The target is a pilus assembly protein from Klebsiella pneumoniae.

Target sequence: MAFRNWRLGMHIQQDSIAIVALLHERSHWALRRWWRIPLPPGLVRQGMVADVSALGSRLAARRRELPAQHQVSIAFPAVRTLQKRLPYPQFALREREQATWVASAMSQQLAMPASALCIDYAPTSRDDGWQVTAAQRLDINVLRELAGRLRLRVAAIVPDASALGAFFPDDCGRPWPGVAG

Starting minibinder sequence: RFKAILKDFSGEEGEEEARKELESIVKELAEEGADDDDDDEEEERKIRILVARLAEALVSVEN

Backbone model:
């Protein structure tokens, strides 16, 4: 088998899952395949997987249709994110200290433990503070569990709103590099 | 690069509207992200975002 460089996108909704597959061919990316997989009611509710085992079983029947080696980005519904602006701290901080400070500030504003959040942040357009996007760690962990059951390699979980890039590149089961959570 | 993503696009009969919408999204992102000076990390970041947005677009297309 030739080593192939596949990038997949996955979007999970109440009545279907969409998957697209891009293949890197020398100097460009080609959209080669896509799937629309219908879902019965009850597996996905309020934008998130409600029954990981049942959904995993249904997708397992289709798993061999996907490239064996790949990286997948899973779209994350923006309605399940929490977005806030934070002013810069009064003192300069190293990158690791910045992530901890942002997590603490978001924890206070949201009245949630920092350990319950996955956070990404970047300077605002005015460079007067941080634009912060947070998701509940439980939601992220549900997607990671589904991917683990299907032996999918998750490279990113990407919200569908704002100018934020990849949220949690390859964060399944390991510390967030440079991002609190 | 984004420039050639559409060359090998394929689909079933009912997928023509999905193809057209996906092509439009790819074209917009290629215009925004067309920068030959992007390093490998930046290109990878753009691809991860692109594939997620394409999957979102595919769900939205009506047959």
């Amino acid at each position: 088998m030739a080593f192939r460089n596949w990038r997949l996108g996955m979007h999970i909704q109440q009545d279907s899952i969409a998957i697209v597959a891009l293949l890197h061919e020398r100097s460009h990316w080609a959209l080669r395949r896509w799937w629309r997989i219908p879902l019965p009611p009850g597996l996905v509710r309020q934008g998130m997987v409600a029954d990981v085992s049942a959904l995993g079983s249904r997708l397992a029947a289709r798993r061999r249709e996907l490239p064996a080696q790949h990286q997948v980005s899973i779209a994350f519904p923006a309605v399940r994110t929490l977005q806030k602006r934070l002013p810069y701290p009064q003192f300069a901080l190293r990158e690791r200290e910045q992530a901890t400070w942002v997590a603490s500030a978001m924890s206070q504003q949201l009245a949630m433990p920092a350990s319950a959040l996955c956070i990404d942040y970047a300077p605002t357009s005015r460079d007067d503070g941080w634009q912060v996007t947070a998701a509940q760690r439980l939601d992220i962990n549900v997607l990671r569990e589904l991917a683990g059951r299907l032996r999918l390699r998750v490279a990113a979980i990407v919200p569908d709103a704002s100018a934020l890039g990849a949220f949690f590149p390859d964060d399944c089961g390991r510390p967030w590099p440079g991002v609190a959570g | 690069r984004f420039k050639a993503i559409l060359k090998d696009f394929s689909g079933e009969e009912g997928e023509e509207e999905a193809r057209k919408e996906l092509e439009s999204i790819v074209k917009e992102l290629a215009e925004e992200g067309a920068d030959d000076d992007d390093d490998d990390e930046e290109e990878e970041r753009k691809i991860r975002i692109l594939v997620a947005r394409l999957a979102e677009a595919l769900v939205s297309v009506e047959n």

All structures and binding changes here are computed predictions, unconfirmed by measurement.

Is Arg48Trp + Ala55Tyr a neutral change to the binder?

Prediction: No, it is highly detrimental. In the parent, the best design so far, both residues sit on helix 2. Arg48 contacts target Ser73, Ala155 and Ala156, while Ala55 lies against the target's Gly9–His11 strand. The variant has no reliable docked structure, perhaps because aromatic rings need too much room. The parent stays.

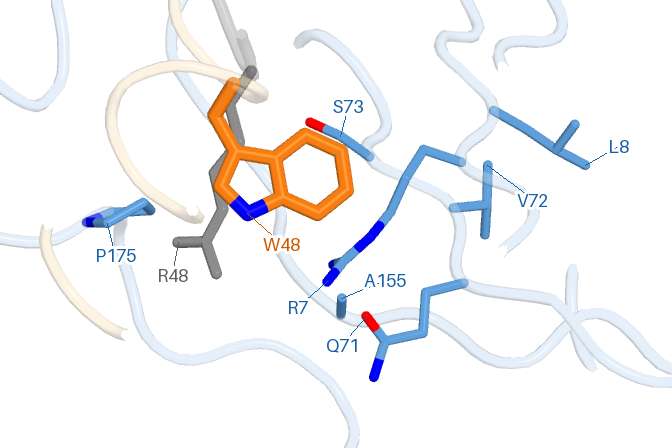
Arg48Trp near target Ser73 and Ala155, with the old side chain gray, the new one orange and target residues blue. These views use one predicted model apiece and draw its polar contacts as dashes; only those that persist from model to model count as bonds in the text.

How would you describe the impact of Arg1Trp + Ala4Phe + Ile5Met + Leu54Ile?

Prediction: Strongly negative, most likely. The parent's opening loop meets target His28 through Ala4 and pairs backbones with target Trp29 and Leu31 through Ile5. Leu54 covers target Val20. Reshaping either patch could explain why no dependable complex emerges.

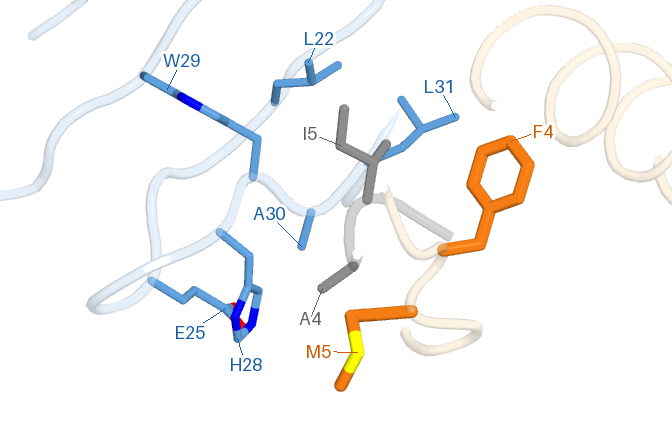
Ile5Met and Ala4Phe overlaid on the parent's pose, near target His28, Trp29 and Leu31.

Quick check on Ser10Tyr + Ile47Val + Arg48Thr + Leu54Val: gain, loss, or wash?

Prediction: A large loss. Binder Ile47 normally rests on target Arg7 and Trp29. Shortening it along with Arg48 and Leu54 may leave gaps beneath helix 2, though the variant's placement is too uncertain to tell.

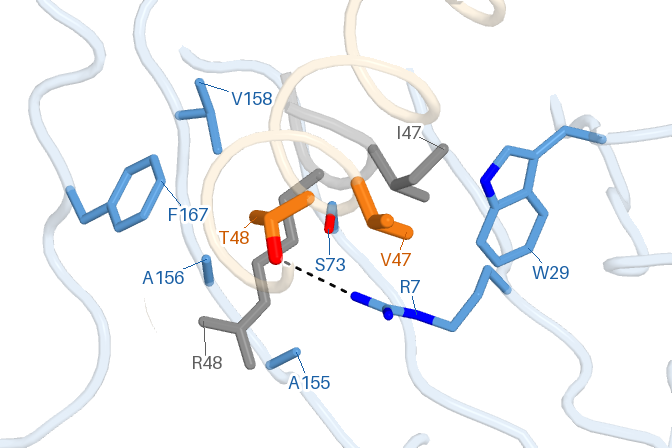
Arg48Thr and Ile47Val near target Arg7, Trp29 and Ser73.

Sort Ile5Leu + Arg45Gln + Leu50Glu + Ala55Val into one of three bins: stronger binder, weaker binder, or no change.

Prediction: Much weaker binder. The parent's Arg45 and Leu50 contribute little contact, so suspicion falls on Ile5 and Ala55. Even valine may crowd the target strand, but the model cannot settle on a complex.

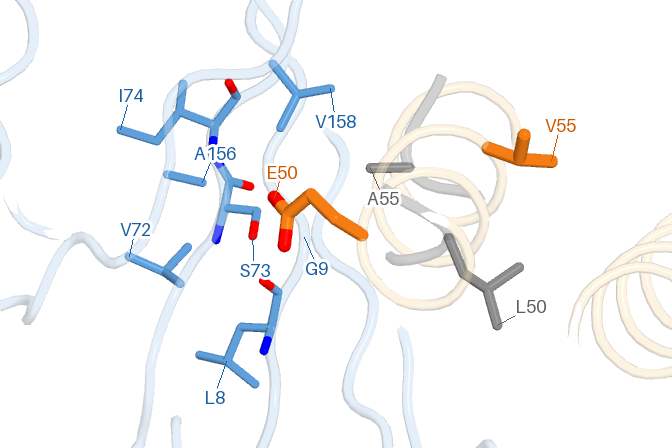
Ala55Val and Leu50Glu overlaid on the parent's pose, near target Leu8, Gly9 and Val158.

Is Leu22Lys + Val51Arg expected to strengthen binding?

Prediction: No, binding gets far weaker. Binder Leu22, on helix 1, touches target Leu31, and binder Val51 nestles against target Arg7, Leu8, Gly9 and Leu22. Long, positive side chains probably suit these largely nonpolar sites poorly, and no convincing fit is found.

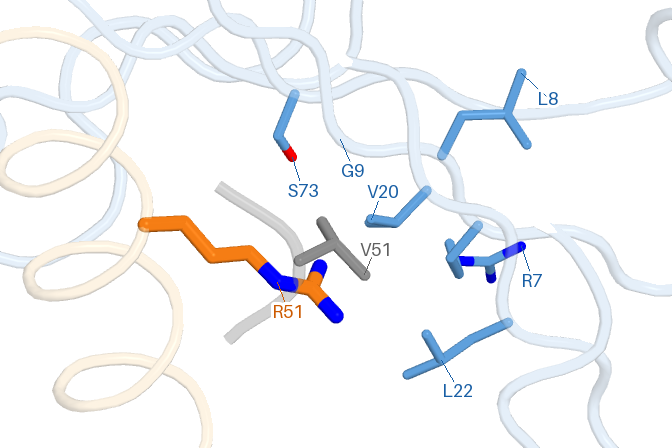
Val51Arg overlaid on the parent's pose, near target Arg7, Gly9 and Leu22.

Would you keep the Phe9Ile + Glu12Ser + Glu15Ser + Val61Ile variant or drop it?

Prediction: Either way; binding hardly shifts. Ile9 preserves phenylalanine's contact with target Leu31 and Trp34. Ser15 gives up a hydrogen bond to Trp34, while binder Ile61 and Ser10 gain bonds to target Arg36 and Arg32, respectively. These may cancel out. The starting design remains the parent.

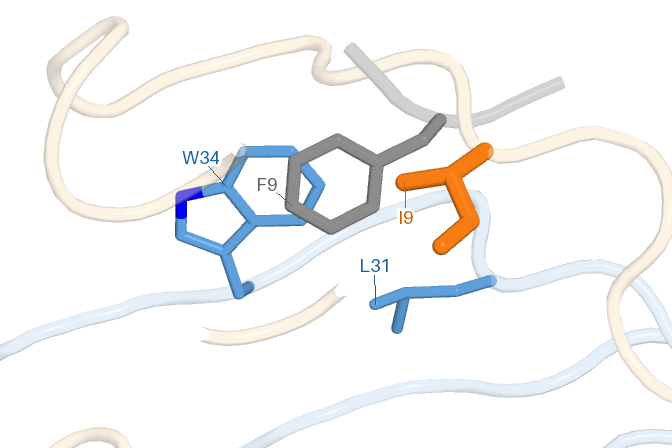
Phe9Ile beside target Leu31 and Trp34.

Is Phe9Ile + Leu29Phe neutral as far as binding goes?

Prediction: No, it is beneficial, and both mutations carry forward. The contacts do not explain why. Ile9 now only grazes target Arg32, binder Phe29 makes no lasting contact, and binder Asp8 loses its salt bridge to Arg32, although binder Ala18 newly meets target Trp34.

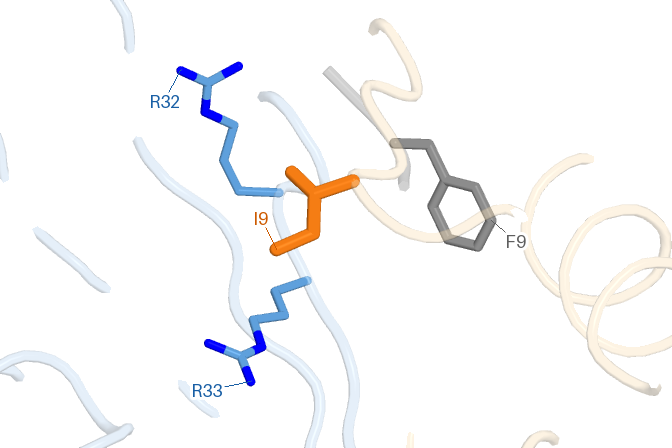
Phe9Ile near target Arg32 and Arg33, with the old binder overlaid on the new pose.

What impact would Leu6Trp + Ile9Glu + Ala55Glu + Leu58Tyr have?

Prediction: Very negative, most likely. The parent's Leu6 leans on target Leu31, and its Leu58 sits among target Ala18, Trp34 and Arg36. Larger rings there, or a buried charge at binder position 55, could account for the lack of a trustworthy complex.

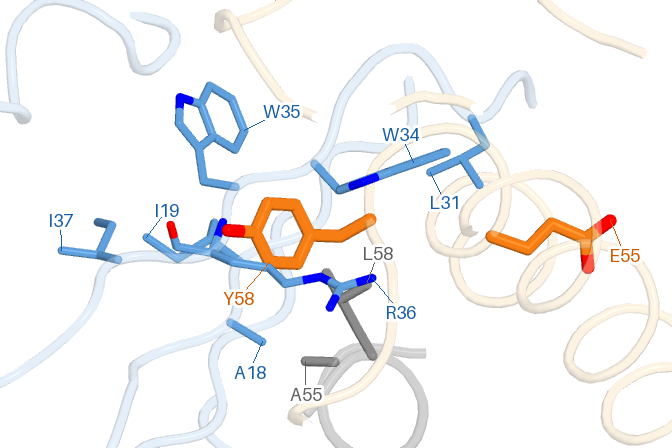
Leu58Tyr and Ala55Glu overlaid on the parent's pose, near target Ala18, Trp34 and Arg36.

Glu17Lys + Arg53Lys: gain, loss, or wash?

Prediction: Gain, and this becomes the parent. Binder position 17, on helix 1, has no stable target contact before or after, and Lys53 loses arginine's contact with target Ala161. The interface offers no clear explanation.

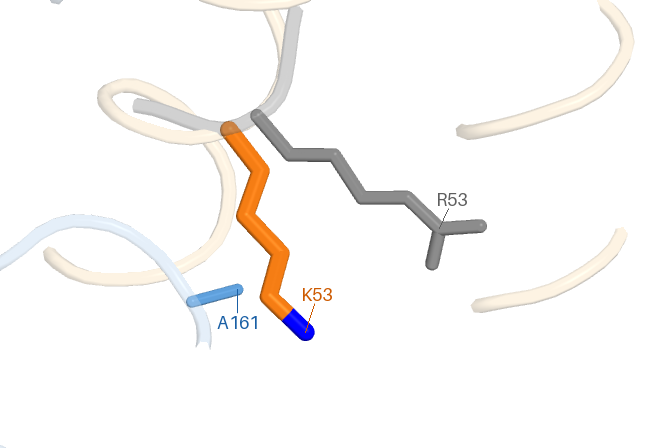
Arg53Lys near target Ala161.

Where does Lys7Ala + Arg48Asn + Glu56Lys + Leu58Ala belong: stronger, weaker, or unchanged?

Prediction: Weaker binder. Asn48 hydrogen-bonds to target Arg7 and Ser73, and Lys56 to the backbone of target Asp160. However, Ala58 no longer reaches target Ala18 or Arg36, and binder positions 52 and 56 both leave target Ala75. Lost packing may outweigh the new bonds, so the parent stays.

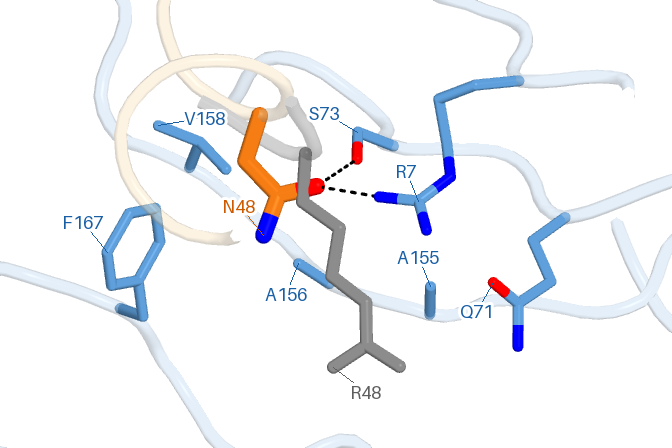
Arg48Asn near target Arg7, Ser73 and Phe167.

Should Arg1Gln + Lys3Trp + Glu43Met + Ala55Phe strengthen binding?

Prediction: No, it weakens sharply. Methionine cannot reproduce binder Glu43's hydrogen bond to target Trp29, and phenylalanine probably overfills Ala55's space. Without a credible docked model, neither cause is established.

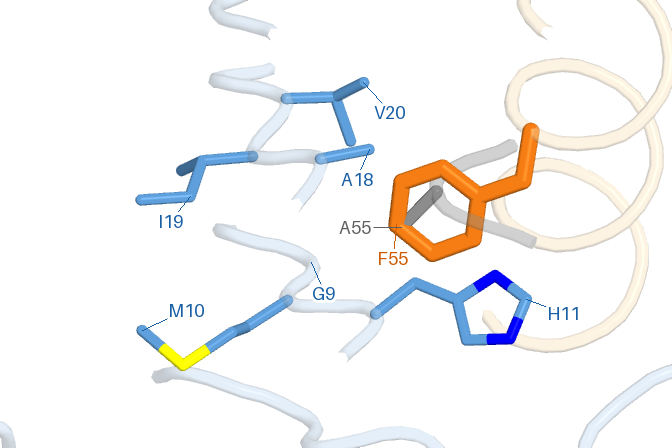
Ala55Phe near target Gly9, Met10 and His11.

Keep or drop Glu44Asp + Ile47Ser + Ile49Leu + Leu54Glu?

Prediction: Drop it; binding suffers badly. The parent's Glu44 forms a salt bridge with target Arg7, which shorter aspartate may struggle to reach. Polar residues at binder positions 47 and 54 also remove hydrophobic cover for target Trp29 and Val20. The binder's placement becomes uncertain.

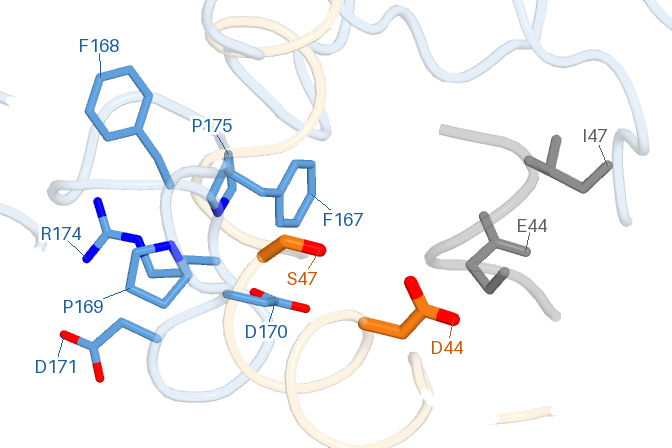
Glu44Asp and Ile47Ser overlaid on the parent's pose, with target Phe167, Phe168 and Arg174.

Is Leu6Ile + Ile9Val + Ala55Lys + Glu56Tyr a neutral change?

Prediction: No, it is severely detrimental. The parent's Leu6 and Ile9 both touch target Leu31, and their replacements are conservative. Lysine in Ala55's close fit against the target strand seems a likelier culprit, but no reliable structure shows this.

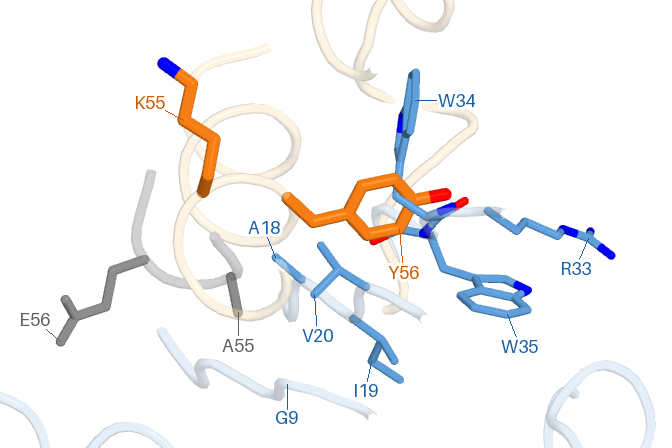
Ala55Lys and Glu56Tyr overlaid on the parent's pose, near target Gly9, Ala18 and Val20.

How would you rate the effect of Lys7Arg + Glu56Asp?

Prediction: Negative, most likely. Binder position 7 only brushes the target either way. Asp56 keeps a negative charge beside target Asp160 and loses glutamate's contact with target Ala75, plausibly retaining the repulsion with less packing. The parent stays.

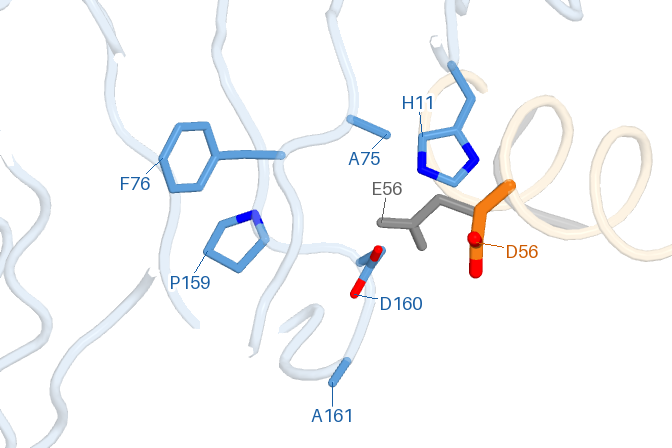
Glu56Asp near target His11, Ala75 and Asp160.

Quick check on Leu22Phe + Glu44Asp + Glu56Asp + Leu58Gln: gain, loss, or wash?

Prediction: A heavy loss. Both binder leucines normally contact target Trp34. Enlarging one and making the other polar, while shortening the acids facing target Arg7 and Asp160, may disturb too much at once. No firm binding arrangement emerges.

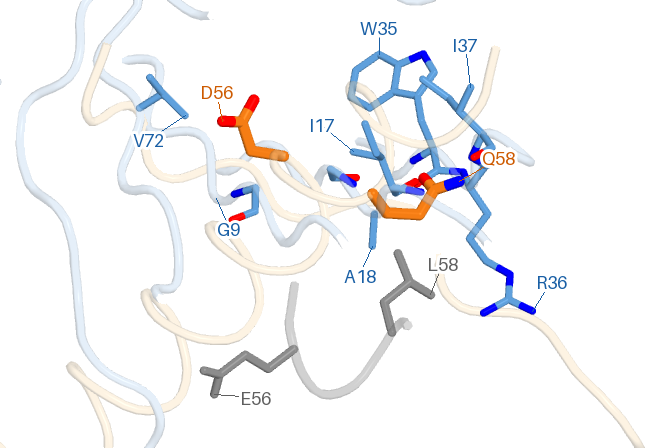
Leu58Gln and Glu56Asp overlaid on the parent's pose, near target Gly9, Ala18 and Arg36.

Sort Gly33Ser + Asp38Leu + Ile49Gln + Glu56Arg: stronger binder, weaker binder, or no change?

Prediction: Stronger binder, and all four mutations carry forward. Arg56 puts a positive charge beside target Asp160, keeps contact with target His11 and Ala75, and hydrogen-bonds to the backbones of target Phe76 and Val158. Gln49 trades contact with target Phe167 for a bond to the Gly165 backbone. Binder Ser33 and Leu38 make no sustained contact, and Arg48 leaves target Ala155 and Ala156. The new bonds and charge pairing plausibly help, though no mutation is isolated.

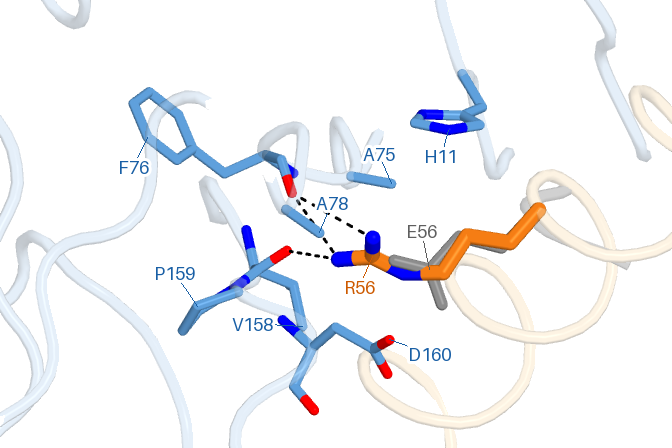
Glu56Arg near target Phe76, Val158 and Asp160.

Is Ala4Ser + Ile9Asn + Leu22Phe + Gln49Leu expected to tighten binding?

Prediction: No, binding gets weaker. Leu49 cannot make glutamine's hydrogen bond to target Gly165, and Asn9 only skims target Leu31, although Phe22 preserves leucine's contacts. Binder Glu15 also loses a salt bridge to target Arg36. These losses may add up, and the parent stays.

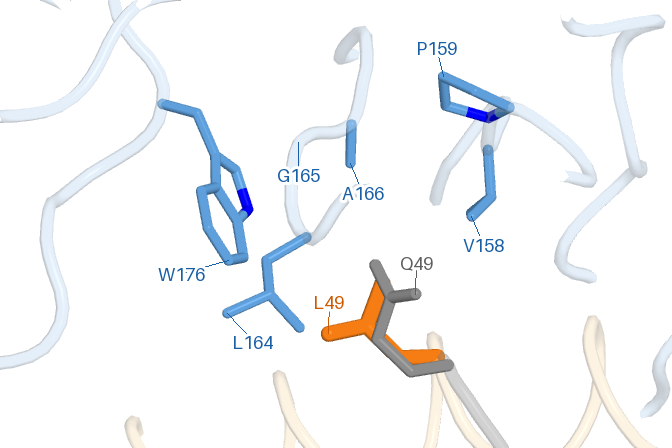
Gln49Leu near target Val158 and Gly165.

The best design is predicted to bind far better than the start. It carries Phe9Ile, Glu17Lys, Leu29Phe, Gly33Ser, Asp38Leu, Ile49Gln, Arg53Lys and Glu56Arg.

Final sequence: RFKAILKDISGEEGEEKARKELESIVKEFAEESADDDLDDEEEERKIRQLVAKLARALVSVEN

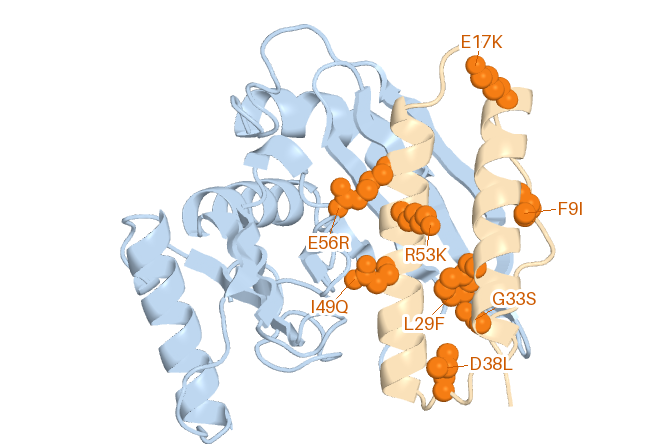
The final complex, with the target pale blue, the binder pale orange and side chains changed from the start as orange spheres.

The predictions favor a binder whose helix 2 lies closely across the target's strands. That means nonpolar Ile47, Val51, Leu54, Leu58 and Val59, with small Ala52 against target Ala75 and Val158, and Ala55 against target Gly9–His11. Binder Leu6, Ile9 and Leu22 add hydrophobic cover around target Trp29, Leu31 and Trp34, while the opening loop pairs its backbone with that strand.

Around this core, they favor acidic binder residues at 8, 15 and 44, facing target Arg32, Arg36 and Arg7, and Glu43 bonding to target Trp29. Binder Gln49 and Arg56 supply hydrogen-bond donors to the target's backbone. Arginine's reach may matter beyond its charge, since the lysine variant at 56 is predicted to be weaker.

They argue against enlarging Ala55, reshaping Leu54, shortening Ile47 or Leu58, and putting charges into the nonpolar core. Every step combines mutations, so these preferences are inferences from patterns across variants.